How can a small protein cover a patch of greasy and aromatic side chains while also satisfying the charged and polar groups beside it? That is the problem posed by this largely helical site on a homing endonuclease LAGLIDADG domain-containing protein from a Cloacimonadota bacterium.

The target sequence is: MQLTIPLPASSQVLFGFIIDSMEGTAIHSQGADKNQLILTLHPSTLPELQTFCAAWNGYYINQPQLQLNLEAIMNTTNISYELHSPGEICNV

The starting minibinder, 92 residues long, is: MSELEERIIERAERILEKLKDKVLEYKDGDYGFEYDDKDFEEYVIELVGFLKFAFKPELKGDEELPEEEKEIVLALIAGLIDEFKERLLEEN

Predicted structure:
Amino acid sequence: MQLTIPLPASSQVLFGFIIDSMEGTAIHSQGADKNQLILTLHPSTLPELQTFCAAWNGYYINQPQLQLNLEAIMNTTNISYELHSPGEICNV
Amino acid sequence: MSELEERIIERAERILEKLKDKVLEYKDGDYGFEYDDKDFEEYVIELVGFLKFAFKPELKGDEELPEEEKEIVLALIAGLIDEFKERLLEEN
């Protein structure tokens, strides 16, 4: 499965380094937008990713632009998957 | 008790070794992300801060230690992270 993580480019290096070092949690890649990171993972590692996101949010508690809501990210991914249908050209 | 503690410490060492490799690749300037403008020292300082914060929650749920043992393990991990920081910054 793939998740699109909304992160400023300046934070993506740190996020990606730690994710890659956590052996078997996820693989990061550059998103289509400079403020997006793609995580490729097996669904069985979602609990580990949730734990990591909780630690990330705690460390960056004073930077609301860096906060990650994994539940919202998964919902957005599902919406983007559905929007791959014929009505997908809308972008605001 | 000491067996569980050793496994936690060894895992921390493996994570730090992989992170060291990633940080050194960034220092060489061939990271692959075009949007990152932080310098090397800034990345090392931010990474160390996150590691010291995250390892507390990264004692995954299957490593429930008594409070006294938890304090010892966290102190040892903090020491490993400090050595990681010093080695990276002193080489520059």

All structures and binding effects here are computed estimates, which only experiment could confirm. Each round makes one or more swaps in the best binder so far, called the reference.

What happens with Lys60Glu, a charge reversal in the binder's second helix? The ranking is essentially unchanged, and the starting design remains the reference. Neither side chain keeps contact with the target, so the charge probably has little to act on.

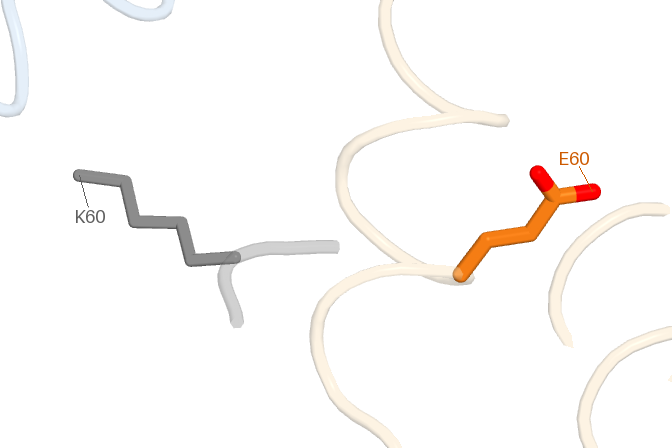
Lys60Glu, with the old binder laid onto the new pose, the old side chain gray and the new orange; target residues, blue in other close-ups, are too distant to draw. Throughout, dashed lines are the polar contacts of just the one model drawn; the discussion ignores those that don't recur across predictions.

What about Phe50Ile, Phe53Asn and Ala54Leu together, in the same helix? The modelled interface improves, and all three enter the reference. Ile50 keeps the phenylalanine's contacts with target Ile18, Trp56 and Tyr59, trading Phe52 and Ala55 for Leu14 and Tyr60. Leu54 covers target Met22, Phe52 and Ala55, where alanine only grazed Ala55. Asn53 gives up target Gly58 and Tyr59 but hydrogen-bonds to the backbone of Ala55. The aliphatic pair may share this hydrophobic surface more effectively, though no single swap can take the credit.

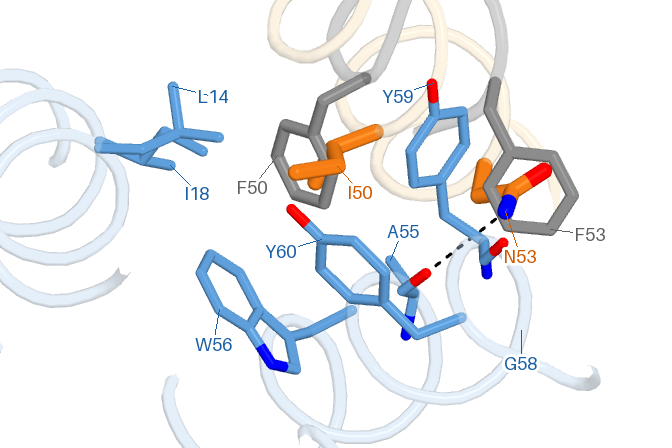
Phe50Ile and Phe53Asn among target Leu14, Ile18, Ala55, Trp56, Gly58, Tyr59 and Tyr60.

Does Tyr43Glu, an acid for a ring in the second helix, make a difference? It ranks about the same and is not kept. Tyrosine rests on target Val13, whereas glutamate just brushes Leu14, suggesting that this ring contributes little.

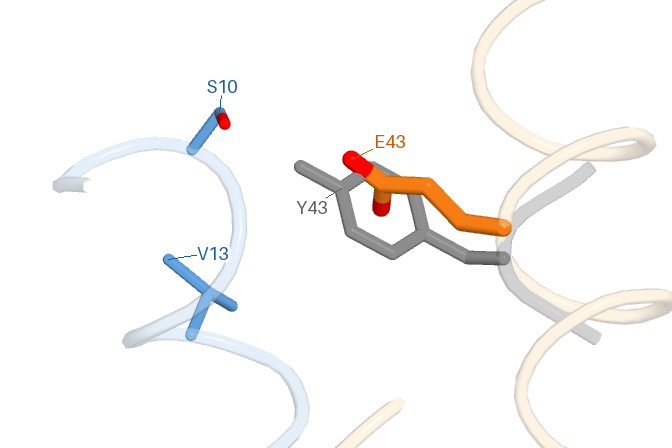
Tyr43Glu beside target Ser10 and Val13.

How does Ile50Thr fare? It is expected to hurt, so isoleucine stays. Threonine still meets target Ile18 and Trp56 but loses Leu14, Tyr59 and Tyr60, and binder Glu46 slips off Leu14 too. Although branched like isoleucine, threonine is probably too small and polar for this hydrophobic pocket.

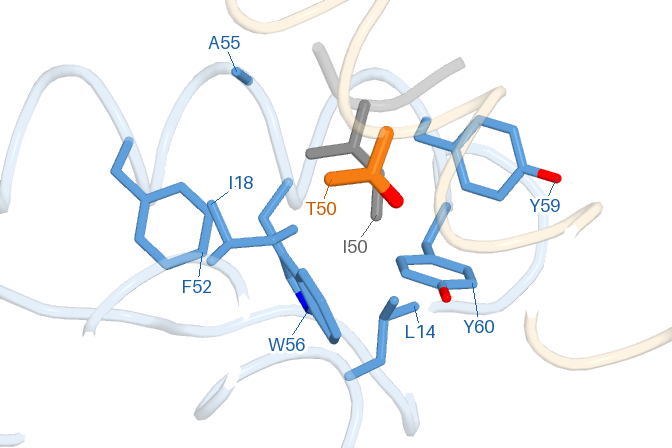
Ile50Thr with target Leu14, Ile18, Trp56, Tyr59 and Tyr60.

What comes of Arg14Tyr in the first helix, Glu34Phe in the following loop, and Tyr43Phe? The prediction is level, and the reference stands. Phe43 extends from target Val13 to Leu14 and Phe17, but Tyr14 replaces a salt bridge to target Glu23 with a hydrogen bond. Phe34 loses glutamate's faint touch on target Ala9, and some first-helix packing disappears. Gains and losses may cancel.

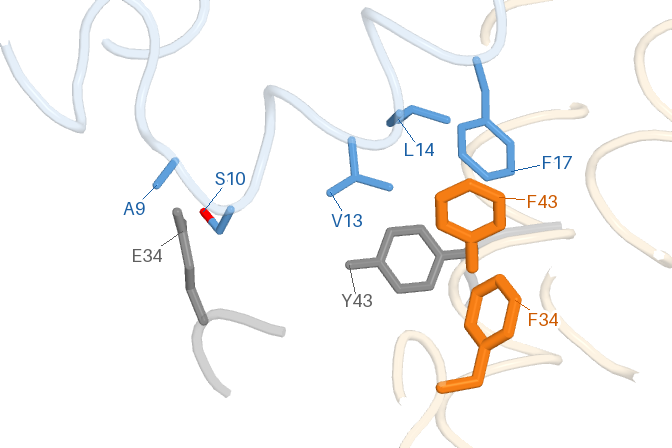
Tyr43Phe and Glu34Phe with target Ala9, Ser10, Val13, Leu14 and Phe17.

And if the swaps are Glu34Ser, Glu46Asp and Asn53Met? The ranking hardly moves, and none is retained. Ser34, like glutamate, only skims target Ala9. In the second helix, Asp46 moves a hydrogen bond from target Tyr60 to Tyr59 and leaves Leu14. Met53 exchanges the backbone hydrogen bond to target Ala55 for added packing on Gly58 and Tyr59, plausibly an even trade.

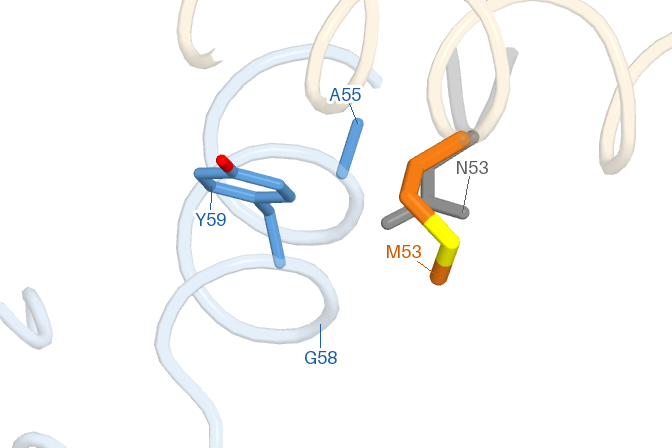
Asn53Met beside target Ala55, Gly58 and Tyr59.

What does Tyr26Leu do in the first helix? It roughly ties with the reference, which keeps tyrosine. Leucine loses target Val13 but still lies against Phe17, so a smaller hydrophobic group seems sufficient here.

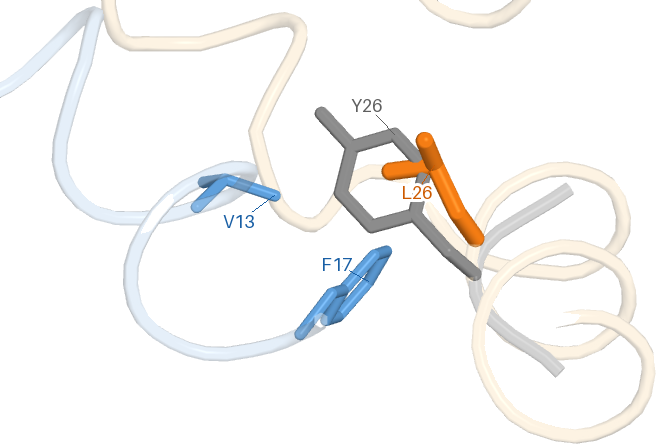
Tyr26Leu with target Val13 and Phe17.

Where does a round of Ile15Ser, Asn53Phe and Leu54Met land? It comes out behind in the prediction and is dropped. In the first helix, Ser15 stays against target Ser21 and adds a hydrogen bond to its backbone. Phe53 regains target Gly58 and Tyr59 at the cost of the bond to Ala55. Met54 keeps target Met22 but leaves Phe52 and Ala55 for Ile18. Losing leucine's fit may matter, but the three effects cannot be separated.

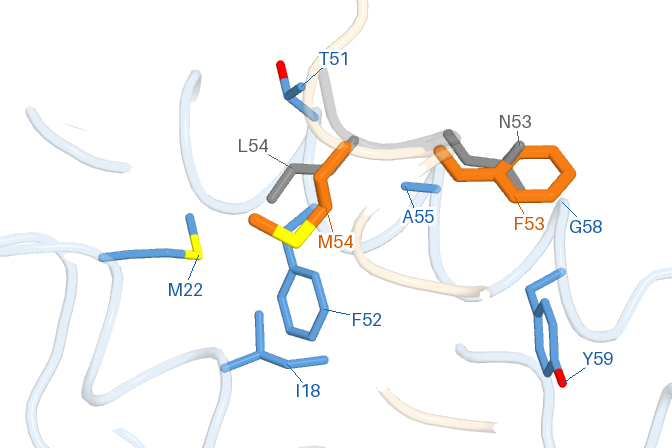
Leu54Met and Asn53Phe with target Ile18, Met22, Phe52, Ala55, Gly58 and Tyr59.

How do Lys22Leu, Lys38Gln and Asn53Ser perform together? They rank far worse and are discarded. In the reference, Lys22 of the first helix lies on target Phe17 and forms a salt bridge with Asp20, loop residue Lys38 grazes target Ser10, and Asn53 bonds to target Ala55. The variant cannot be placed reliably on the target, so blaming a lost polar interaction is conjecture.

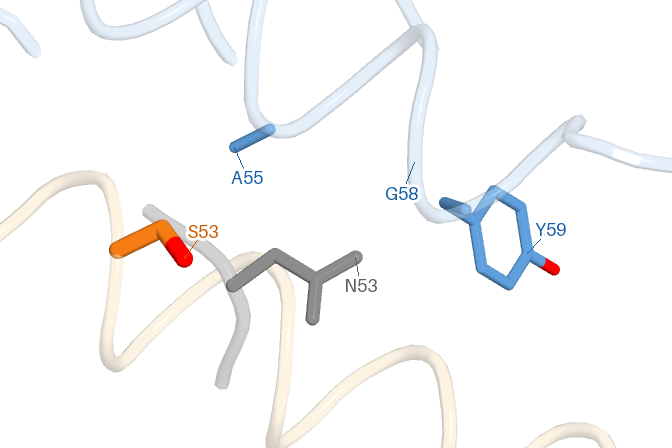
Asn53Ser with target Ala55, Gly58 and Tyr59.

What follows from Arg14Asn, Tyr26Met and Ile45Leu? The modelled interface is about as good as before, and the reference holds. Asn14 gives up the salt bridge to target Glu23, and Met26 keeps target Phe17 without Val13. Position 45, in the second helix, scarcely reaches target Tyr59 either way. Again, Arg14's salt bridge looks dispensable.

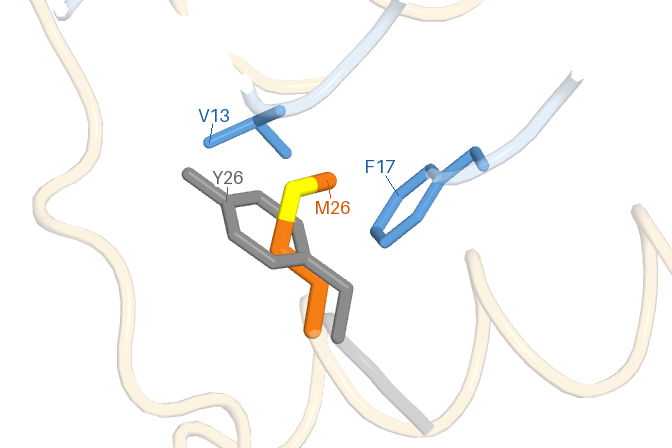
Tyr26Met beside target Val13 and Phe17.

What if Ile50Tyr puts a ring back at position 50? The modelled interface deteriorates sharply, and Ile50 remains. Isoleucine nestles among target Leu14, Ile18, Trp56, Tyr59 and Tyr60, while the tyrosine variant yields no trustworthy arrangement. Phenylalanine fits here in the starting design, so a ring alone is an unlikely explanation. Burying the hydroxyl, or crowding the binder's newer Leu54, could be the trouble.

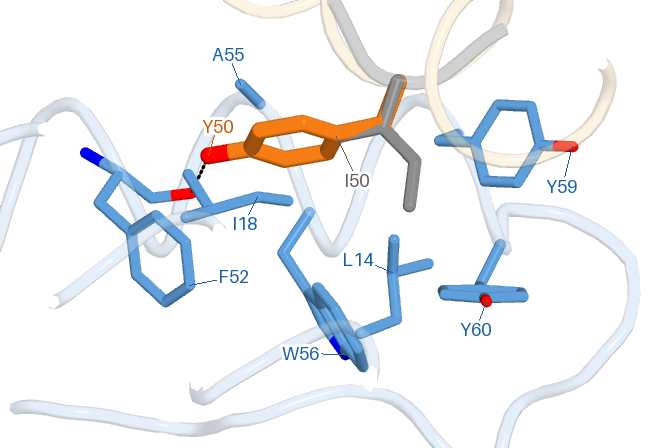
Ile50Tyr among target Leu14, Ile18, Phe52, Ala55, Trp56, Tyr59 and Tyr60.

How does the design respond to Pro57Leu, further along the second helix? It comes out far ahead in the prediction and becomes the reference. Proline has no lasting contact with the target, whereas leucine settles onto target Ala54 and Ala55. Those small side chains probably leave a nonpolar surface that leucine can cover. Removing proline also restores a backbone NH, which may steady the helix.

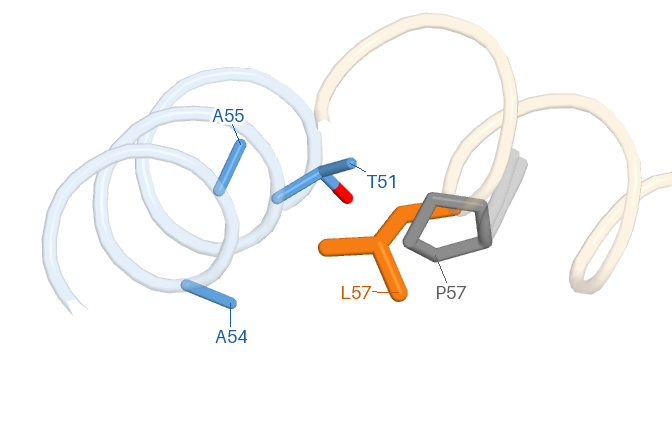
Pro57Leu with target Thr51, Ala54 and Ala55.

What is the effect of Leu19Gly in the first helix, Tyr35Phe in the loop and Leu51Tyr in the second helix? The combination is expected to help, and all three are carried forward. Gly19 surrenders leucine's packing on target Phe17 and Ile18 and only brushes Ser21. Tyr51 hydrogen-bonds to that serine, where Leu51 had no stable contact, and Phe35 stays on target Ala9. Perhaps glycine makes room for the tyrosine, but no swap is tested alone.

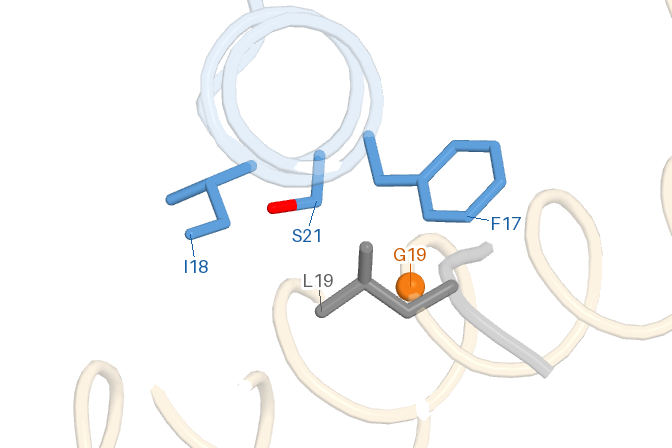
Leu19Gly beside target Phe17, Ile18 and Ser21.

What about Lys22Leu, Gly49Ala and Leu74Met, spread over three helices? This round ranks far worse and is set aside. Leu22 keeps target Phe17 but loses the salt bridge to Asp20, and binder Lys18 loses its own to target Glu23. Ala49 makes firmer contact with target Tyr59 than glycine does, while position 74 stays out of the interface. Suspicion falls on the lost charge pairs.

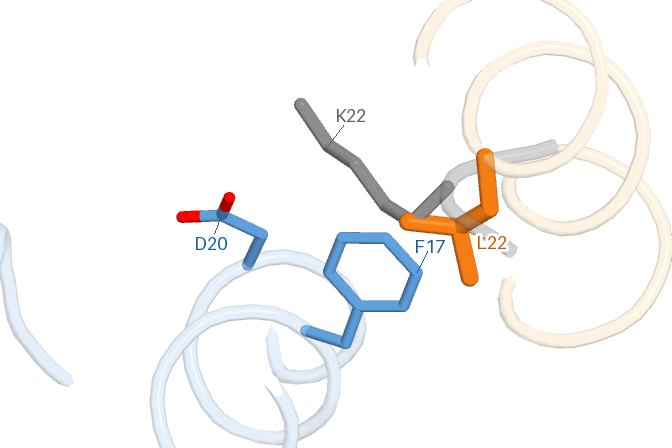
Lys22Leu with target Phe17 and Asp20.

How do the loop swaps Asp39Thr and Asn92Ala fare with Ile72Glu in the third helix? They come out behind in the prediction and are not adopted. None of these positions holds a target contact before or after, so the contacts do not explain the result. An effect on the binder's own fold is possible.

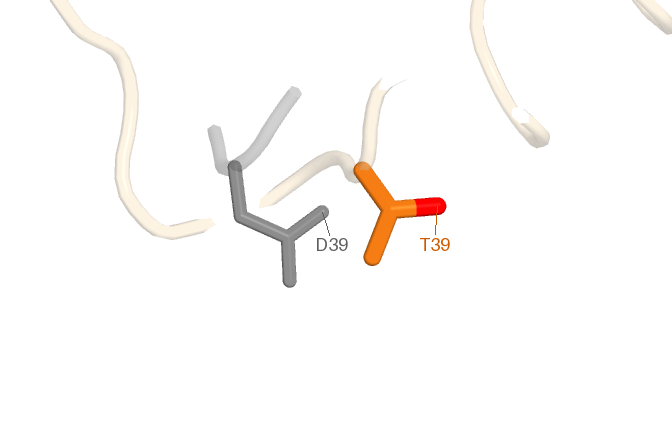
Asp39Thr, with no target residue near enough to draw.

What does Lys22Leu do by itself? It is expected to hurt badly, and lysine stays. Leucine again retains target Phe17 while the salt bridge to Asp20 vanishes, along with the one between binder Lys18 and target Glu23. This swap alone is therefore enough for a large drop, consistent with both earlier rounds containing it. Lysine seems to suit the spot because its hydrocarbon stem lies on the ring while its charged tip meets the acid.

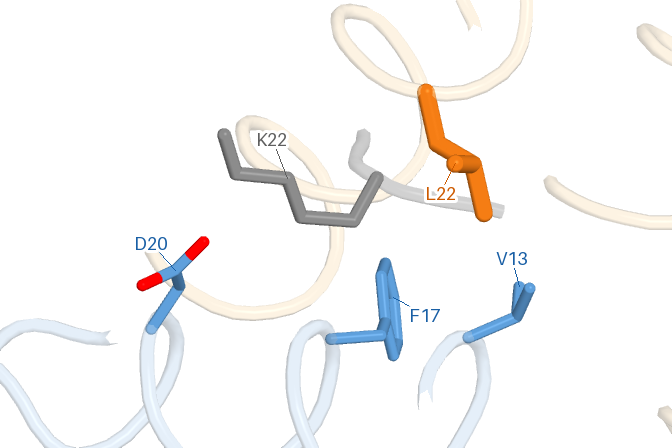
Lys22Leu with target Val13, Phe17 and Asp20.

Does shortening an acid, with Glu46Asp alone, change anything? The prediction is much the same, and glutamate is retained. Both side chains touch target Leu14 and Tyr59, and the hydrogen bond shifts from Tyr60 to Tyr59. Either target tyrosine appears to be an adequate partner.

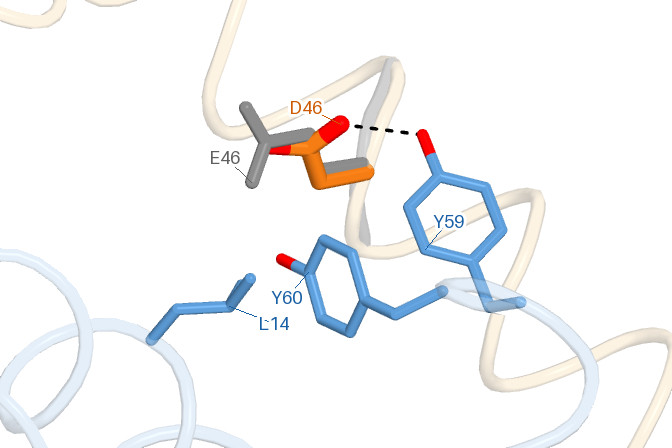
Glu46Asp beside target Leu14, Tyr59 and Tyr60.

What happens with Glu46Phe, Asn53Tyr and Glu58Lys, all in the second helix? The design ranks far worse, leaving the reference as it is. Before the swaps, Glu46 and Asn53 hydrogen-bond to target Tyr60 and Ala55 respectively, and Glu58 skims target Thr51. Afterwards, the binder's placement is too uncertain to read contacts from. Bulky rings replacing polar partners may be responsible, though Phe53 is accommodated in other designs and the charge reversal could also contribute.

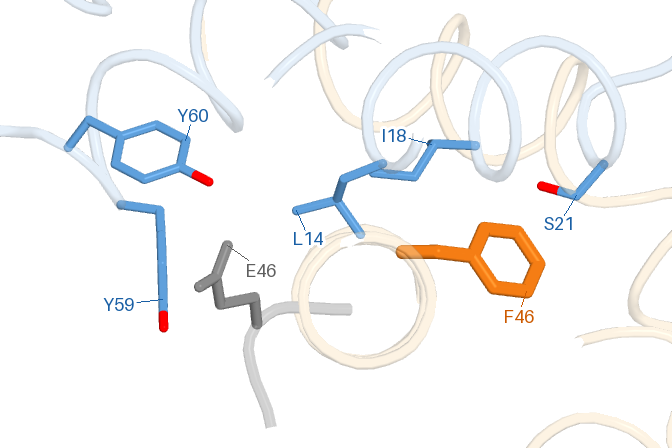
Glu46Phe, with the variant laid onto the earlier design's pose, near target Leu14, Ile18, Ser21, Tyr59 and Tyr60.

The best design overall carries Leu19Gly, Tyr35Phe, Phe50Ile, Leu51Tyr, Phe53Asn, Ala54Leu and Pro57Leu. It ranks far better than the start, and its interface is predicted with confidence.

Its sequence is: MSELEERIIERAERILEKGKDKVLEYKDGDYGFEFDDKDFEEYVIELVGIYKNLFKLELKGDEELPEEEKEIVLALIAGLIDEFKERLLEEN

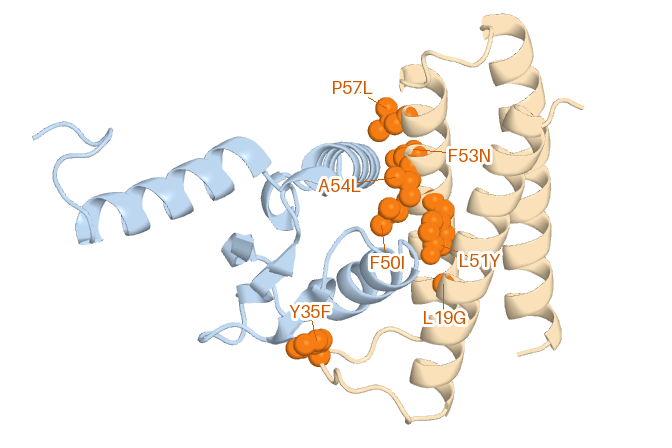
The whole final complex, with the target pale blue, the binder pale orange and side chains that differ from the start as orange spheres.

So what does this target want from a binder? The predictions favor an aliphatic stripe along the second helix: Leu47 and Ile50 against target Leu14 and Ile18, with Ile50 also reaching Trp56 and Tyr59; Leu54 over target Met22, Thr51, Phe52 and Ala55; and Leu57 on target Ala54 and Ala55. On the first helix they favor positive charge, above all Lys22 lying across target Phe17 to reach Asp20, accompanied by Lys18 at target Glu23. Single swaps support the choices at 22, 50 and 57 most directly.

Around that core, the favored design offers hydrogen bonds: from an acid at 46, where either length serves, to a target tyrosine; from Tyr51 to target Ser21, tested only alongside Gly19 and Phe35; and from Asn53 to the backbone of target Ala55, though methionine there appears tolerable. Binder positions 14, 26, 34 and 43 accept the changes tried. The predictions argue against leucine at 22, threonine or tyrosine at 50, and proline at 57, and they caution that swaps outside the interface can still carry a cost.